Student: The target is the translation elongation factor EF1B beta/delta subunit guanine nucleotide exchange domain-containing protein.

Target sequence: MFVLGKVLCVMKVFPEDESDLEGLLDRVKKVEGCNTAKIIEYVFGAKVIQASFVTEDGSGRDFETEVSAIQGVSNVQVEEVGLIS

Starting nanobody, numbered sequentially: EVQLLESGGGEVQPGGSLRLSCAASGFAVSDRPMSWYRQAPGKQREWVSTILWPGSTYYAESVKGRFTISRDNAKNTLYLQMSSLRAEDTAVYYCATVEETKGYGGSYTIEVYWGQGTLVTVKP

In silico complex, binder last:
Amino acid sequence: MFVLGKVLCVMKVFPEDESDLEGLLDRVKKVEGCNTAKIIEYVFGAKVIQASFVTEDGSGRDFETEVSAIQGVSNVQVEEVGLIS
Amino acid sequence: EVQLLESGGGEVQPGGSLRLSCAASGFAVSDRPMSWYRQAPGKQREWVSTILWPGSTYYAESVKGRFTISRDNAKNTLYLQMSSLRAEDTAVYYCATVEETKGYGGSYTIEVYWGQGTLVTVKP
């Protein structure tokens, strides 16, 4: 049985600068495979982006590297990677 | 055990500057969110500034452009450089961090740790 599975990657995206957080959110949403992305309250008044991405199992996509390269991203923290179908 | 010790408070004239320090022990300042809060007499404790582990910094609107949060990882110390001080900046300043504990089923528990505070008085 050759059924393609889907992989979900969930991460926090840490901005370099909070002053253009909405612009960063738009850039994150444009990543192919972006499933959800939103600005969230993290801790101590800090706002970060929580995002999830979906791709086919075996696609070779490395969302951590792709999102880390987006202009305005300081770093990412991968929270979950898993097969969802 | 997590401990936070603030210092550097004192009296200053309007327009003056002070640097607050927060010596941390029991964890590395580079590994956790670190923050400054303040509490003026008769008011609720209010958020001032935060630095996250990657180095991202955040400021309350009331202090933006006047205060700078930073850290020295070798000394395990958090700083708040305050400039252009105003009477409304008079408060006890507290250093804070969190410990996130991953709970059963993927949930998180957040514990906040506070220092004892250092008093900043800006003379009217």

Tutor: All the structures and outcomes here are computed predictions about the interface, not measurements.

Student: The binder's Ser35, in CDR1, rests against target Phe44. Does Ser35Trp cost us any binding?

Tutor: Yes, the predicted loss is large. The mutant has no reliable docked arrangement, perhaps because tryptophan fills the space Phe44 needs.

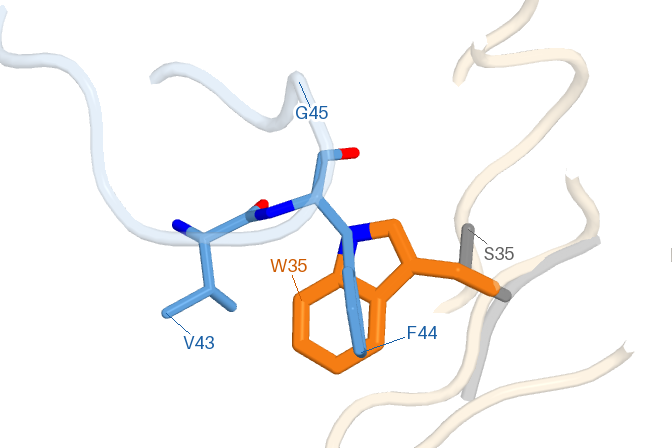
Ser35Trp is overlaid on the parent's pose, with the old side chain gray, the new one orange, and target Val43, Phe44 and Gly45 blue. Only one of the repeated predictions is pictured each time, with dashes for its possible hydrogen bonds; the text counts only contacts that most of the models share.

Student: In CDR2, Thr57 grazes target Glu18, while Tyr58 lies against Glu18, Ala46 and Lys47 and hydrogen-bonds to the Lys47 backbone. Thr109 in CDR3 has no lasting contact. With Thr57Ile, Tyr58Phe and Thr109Asp, which way would binding move?

Tutor: Upward, most likely, so this becomes the parent sequence. Phe58 keeps the packing without the hydrogen bond, suggesting the hydroxyl is dispensable. Ile57 brushes target Glu16 and Glu18, and Asp109 stays unengaged. No single swap can take the credit.

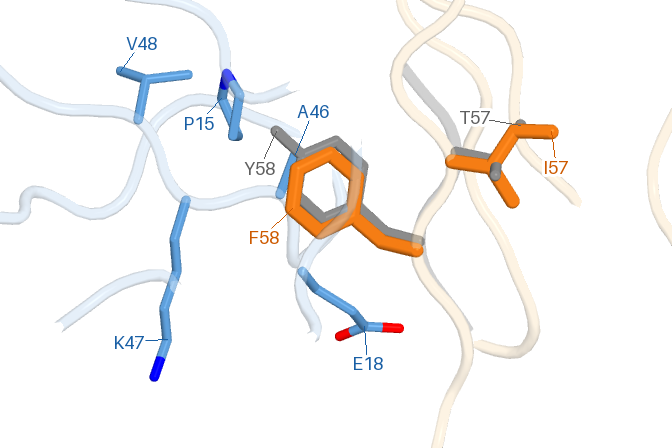
Tyr58Phe and Thr57Ile appear beside target Glu18, Ala46 and Lys47.

Student: Next to the binder's Phe58, Tyr59 hydrogen-bonds through its backbone to target Glu18, and CDR3's Ala96 touches target Phe44. How do you rate Phe58Leu, Tyr59Phe and Ala96Gly?

Tutor: Harmful, most likely. Leu58 loses target Lys47, Phe59 loses the hydrogen bond, and Gly96 only skims Phe44. The binder's Trp47 also stops packing against target Phe44 and Gly45. These losses seem to outweigh gains such as a salt bridge from binder Glu100 to target Lys12.

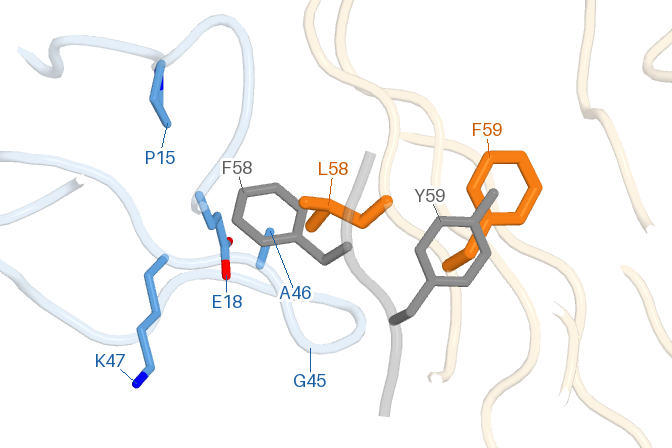
Phe58Leu and Tyr59Phe appear with target Glu18, Ala46 and Lys47.

Student: In CDR2, Leu52 meets target Phe14, Tyr42 and Ala46, and Ser56 hydrogen-bonds to the backbone of target Pro15. Do Leu52Ile and Ser56Asn, with Ser35Asp beside Phe44, outperform the parent sequence?

Tutor: No, this mutant is predicted to underperform badly and has no dependable placement. Burying a charge against Phe44 is one possible cause, though the swaps aren't separated.

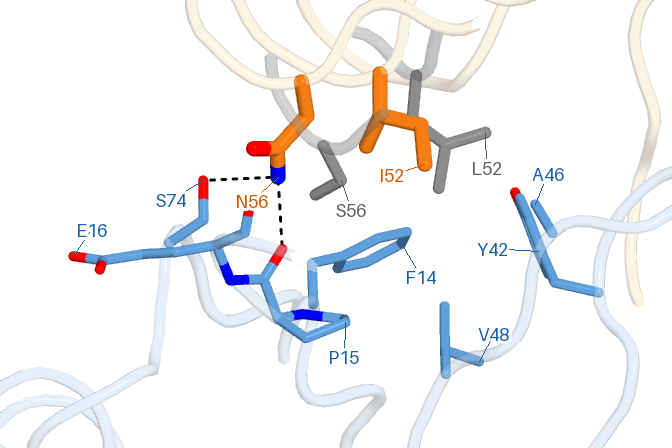
Leu52Ile and Ser56Asn are shown near target Phe14, Pro15, Tyr42 and Ala46.

Student: Ile57Thr and Phe58Tyr restore the original residues by target Glu18, and Glu111Tyr changes a CDR3 residue with no stable contact. Is the combination expected to enhance or reduce affinity?

Tutor: It is expected to reduce it, although the hydrogen bond to target Lys47 returns. That hints that the Ile57 and Phe58 pair is useful, but Tyr111, still without a partner, could also contribute to the drop.

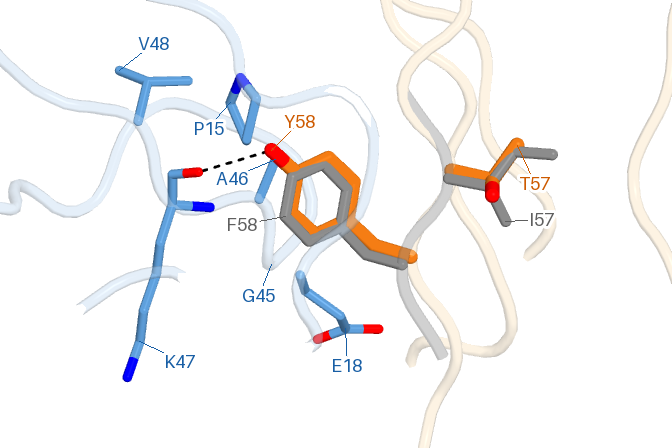
Phe58Tyr and Ile57Thr are drawn with target Glu18, Ala46 and Lys47.

Student: Binder Ser56 bonds to the backbone of target Pro15. Does Ser56Thr cost us anything?

Tutor: No, it gains predicted binding and joins the parent sequence. Thr56 keeps the hydrogen bond and also packs against Pro15, probably thanks to its extra methyl group.

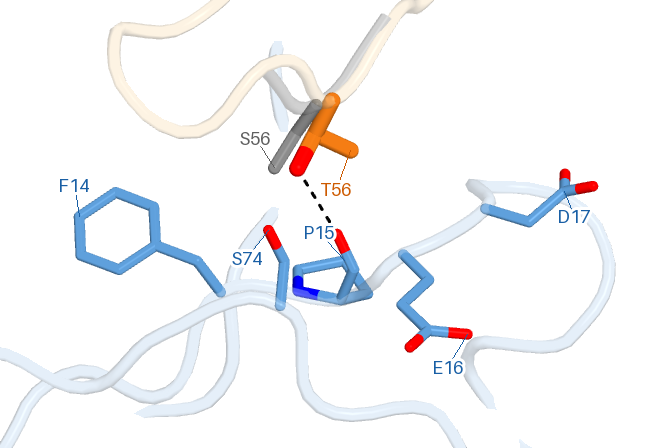
Ser56Thr appears beside target Pro15, Glu16 and Asp17.

Student: Thr97 in CDR3 only grazes target Phe44. If the parent sequence acquires Thr97Asn, where does binding go?

Tutor: Downward, most likely. Asn97 grazes Phe44 too, so the contacts don't explain the decline.

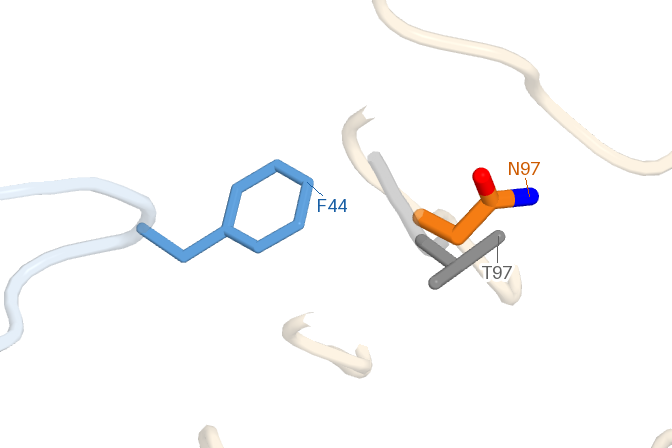
Thr97Asn is shown with target Phe44.

Student: Binder Leu52 sits among target Phe14, Tyr42 and Ala46, Thr56 holds Pro15, and CDR3's Val112 touches Phe44. How do you rate Leu52Gly, Thr56Tyr and Val112Ile?

Tutor: Very harmful, most likely, with no trustworthy complex emerging. Glycine may leave a hydrophobic gap, or either larger residue may crowd the target.

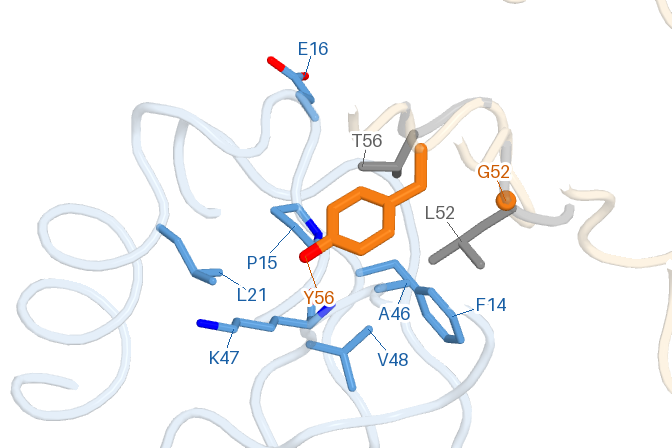
Thr56Tyr and Leu52Gly are overlaid on the parent's pose near target Phe14, Pro15 and Ala46.

Student: Binder Phe58 lies against target Glu18, Ala46 and Lys47. Does Phe58Asn alone beat the parent sequence?

Tutor: No, it is predicted to fall far short. Asn58 merely brushes Glu18, and the binder also loses Tyr59's hydrogen bond and Thr56's packing. The ring probably supports this whole stretch of CDR2 in a way a small polar group cannot.

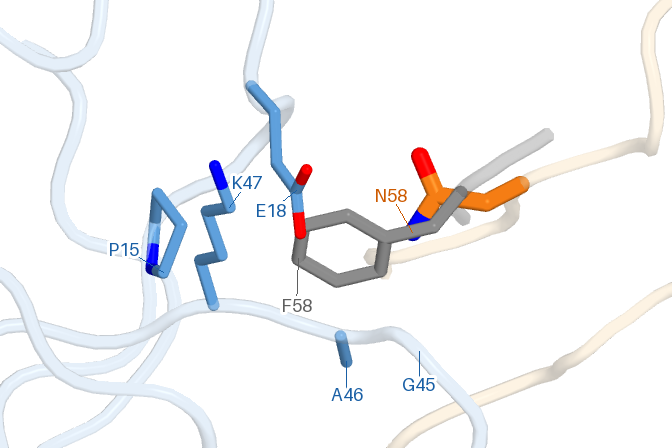
Phe58Asn appears with target Glu18, Ala46 and Lys47.

Student: Lys102 in CDR3 has no persistent target contact. Should Lys102Arg enhance or reduce affinity?

Tutor: Neither is expected, so Lys102 stays. Arginine just reaches target Glu79, apparently too lightly to matter.

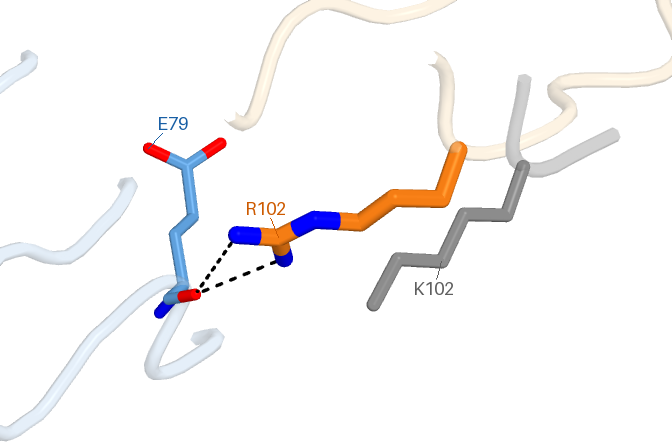
Lys102Arg is drawn with target Glu79.

Student: In CDR2, Pro54 meets target Phe14 and Asn75, while Thr56 and Tyr59 bond to target Pro15 and Glu18. Do Pro54Asp, Thr56Val and Tyr59Asn cost us binding?

Tutor: Yes, predicted binding falls. Asp54 trades its packing for a hydrogen bond to target Ser74. Val56, lacking a hydroxyl, loses the Pro15 bond and leans on target Glu16. Either change could be responsible, while Asn59 preserves the backbone bond.

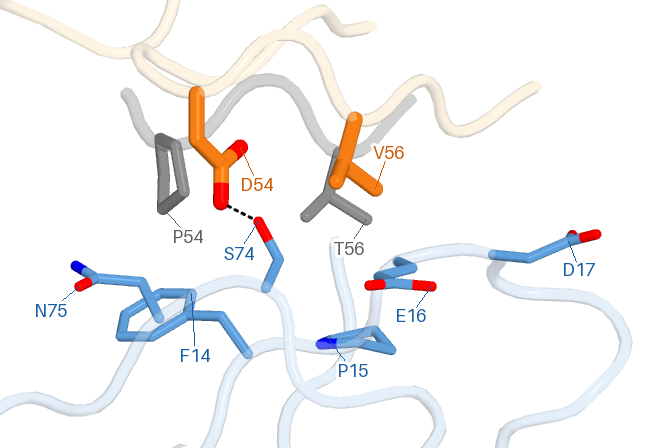
Thr56Val and Pro54Asp appear near target Phe14, Pro15, Glu16, Ser74 and Asn75.

Student: Binder Ser35 and, faintly, Thr97 touch target Phe44, and Pro54 meets Phe14 and Asn75. Which way would Ser35Arg, Pro54Arg and Thr97Tyr move binding?

Tutor: Sharply downward, most likely, with no convincing fit. All three add bulk, and crowding at position 35 would agree with the tryptophan result.

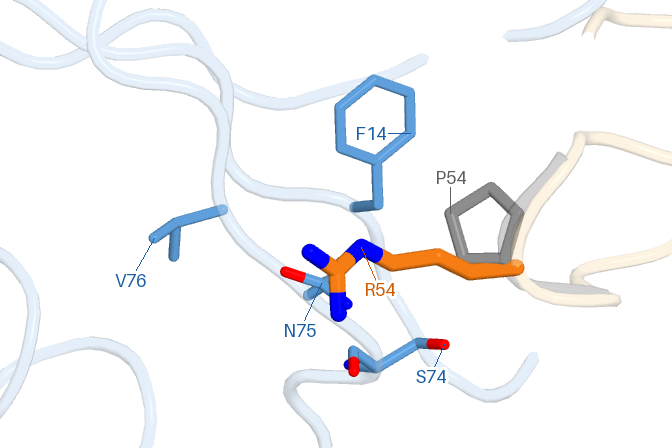
Pro54Arg is overlaid on the parent's pose beside target Phe14, Ser74 and Asn75.

Student: CDR1's Pro33 contacts target Tyr42, Val43 and Phe44. Binder Ile57 skims Glu18, and Phe58 covers Glu18, Ala46 and Lys47. How do you rate Pro33Ile, Ile57Val and Phe58Ile?

Tutor: Very harmful, most likely. Ile33 loses Val43, Val57 disengages, and Ile58 shifts to target Gly45 and Ala46. CDR3 gains contacts, but binder Pro54 leaves Phe14 and Asn75. A branched side chain may be a poor substitute for the flat ring at 58, though the other swaps cloud that reading.

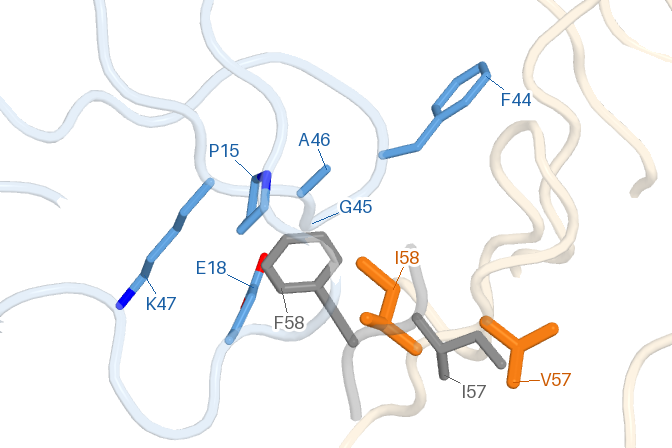
Phe58Ile and Ile57Val are shown with target Glu18, Gly45, Ala46 and Lys47.

Student: Binder Ile57 grazes target Glu18, Ala96 touches Phe44, and CDR3's Glu100 both packs against and hydrogen-bonds to target Tyr42. Does a mutant with Ile57Phe, Ala96Thr and Glu100Asp outperform the parent sequence?

Tutor: No, it is predicted to do far worse, and its placement is uncertain. Threonine might crowd Phe44, or the shorter aspartate might miss Tyr42.

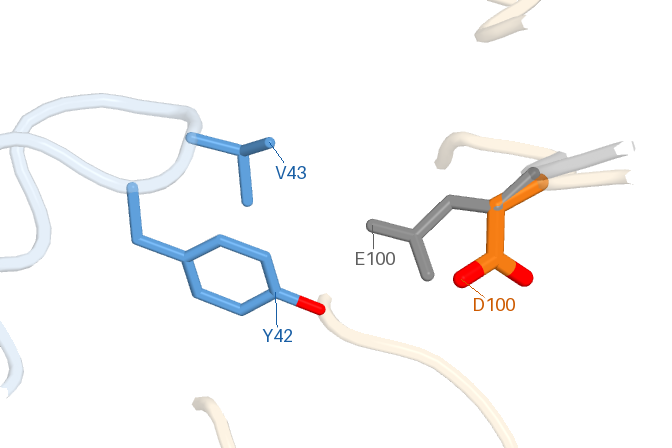
Glu100Asp is overlaid on the parent's pose near target Tyr42 and Val43.

Student: In CDR2, Thr50 touches target Phe44 and hydrogen-bonds to its backbone, Trp53 meets target Phe14 and Asn75, and Tyr59 bonds to Glu18. Should Thr50Ile, Trp53Thr and Tyr59Arg enhance or reduce affinity?

Tutor: A large reduction is expected, with no clear binding mode. Isoleucine lacks Thr50's hydrogen-bonding hydroxyl, and threonine offers much less surface than Trp53, so both are plausible causes.

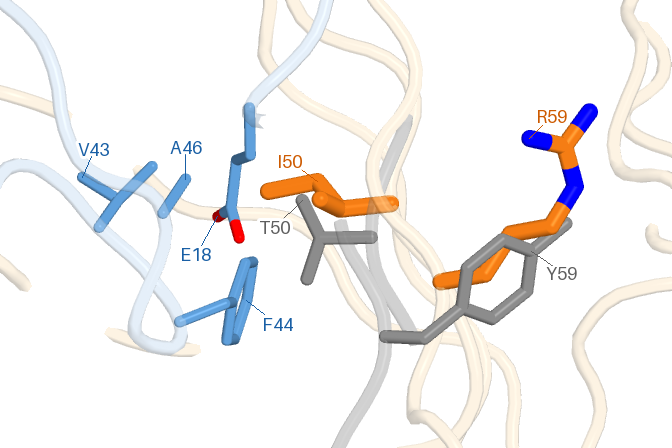
Thr50Ile and Tyr59Arg appear with target Glu18 and Phe44.

Student: Binder Leu52 and Phe58 both touch target Ala46, and CDR3's Val98 touches Phe44. Do Leu52Tyr, Phe58Asn and Val98Tyr cost us anything?

Tutor: Yes, a great deal of predicted binding, and no reliable complex emerges. Phe58Asn is very damaging alone, so we learn little about the tyrosines.

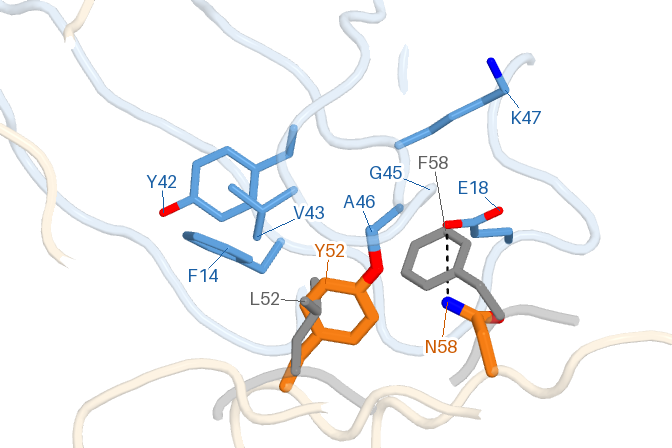
Leu52Tyr and Phe58Asn are drawn near target Phe14, Glu18, Tyr42 and Ala46.

Student: Binder Pro54 rests on target Phe14 and Asn75. Where would binding go with Pro54Val?

Tutor: Probably nowhere, and Pro54 stays. Valine keeps both contacts, suggesting that a compact nonpolar side chain is enough.

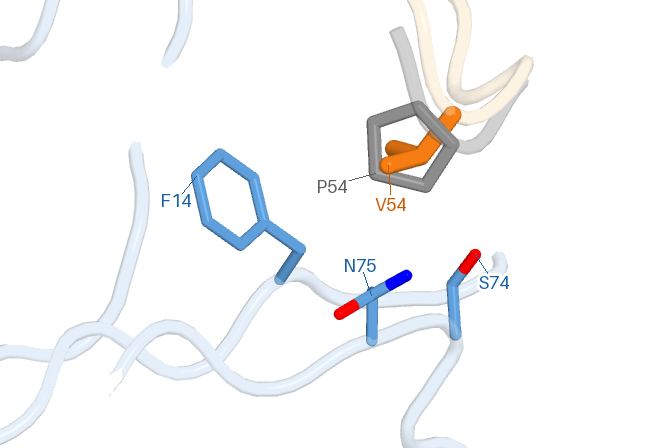
Pro54Val appears beside target Phe14, Ser74 and Asn75.

Student: In CDR3, Val98 touches target Phe44, while Tyr108 and Glu111 have no regular partners. How do you rate Val98Ala, Tyr108Thr and Glu111Gln?

Tutor: Beneficial, most likely, and all three are kept. Ala98 still meets Phe44 and the other two remain unengaged, so the contacts don't reveal why this helps or which swap matters.

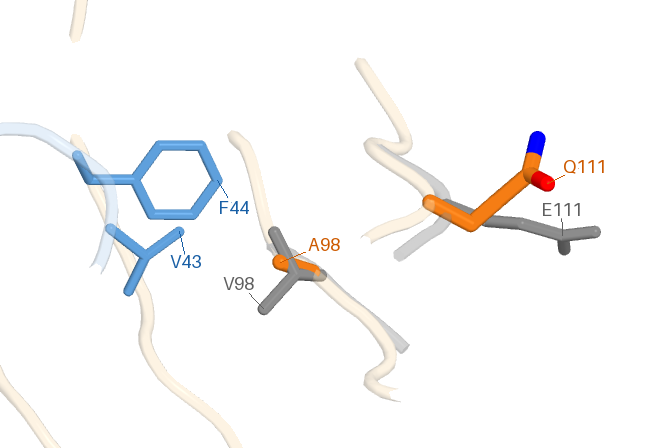
Val98Ala and Glu111Gln are shown with target Val43 and Phe44.

Student: Which design comes out best overall?

Tutor: That mutant, which is predicted to bind far better than the start and has a confidently modelled interface. It carries Ser56Thr, Thr57Ile, Tyr58Phe, Val98Ala, Tyr108Thr, Thr109Asp and Glu111Gln.

Final sequence: EVQLLESGGGEVQPGGSLRLSCAASGFAVSDRPMSWYRQAPGKQREWVSTILWPGTIFYAESVKGRFTISRDNAKNTLYLQMSSLRAEDTAVYYCATAEETKGYGGSTDIQVYWGQGTLVTVKP

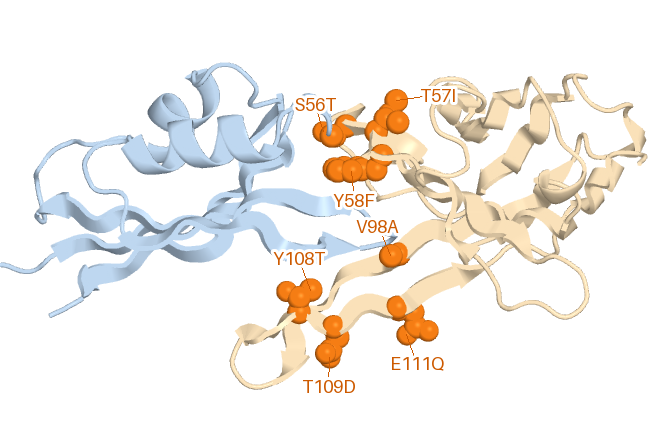
The whole final complex shows the target pale blue, the binder pale orange, and side chains that differ from the start as orange spheres.

Student: What does this target want from a binder?

Tutor: The predictions favor a pocket for the target's loop residue Phe44, lined by binder Pro33, Ser35, Thr50, Ala96, Ala98 and Val112 and by framework Tyr37 and Trp47. Positions 35, 96 and 98 seem best kept small, while Trp47 and Thr50 supply hydrogen bonds to the Phe44 backbone.

In CDR2, they favor nonpolar packing around target Phe14 from Leu52, Trp53 and proline or valine at 54. Threonine at 56 offers target Pro15 both a hydroxyl and a methyl, and an aromatic ring at 58, probably best as phenylalanine, spans target Glu18, Ala46 and Lys47. Polar contacts complete the final model: binder Tyr59's backbone and Lys64's charge engage Glu18, and binder Glu100 bonds to target Tyr42.

They disfavor bulk at 35 and asparagine at 58 or 97. Less certainly, since those swaps come in groups, they also argue against charge at 35, losing the hydroxyls at 50 and 56, and giving up nonpolar packing at 52 to 54.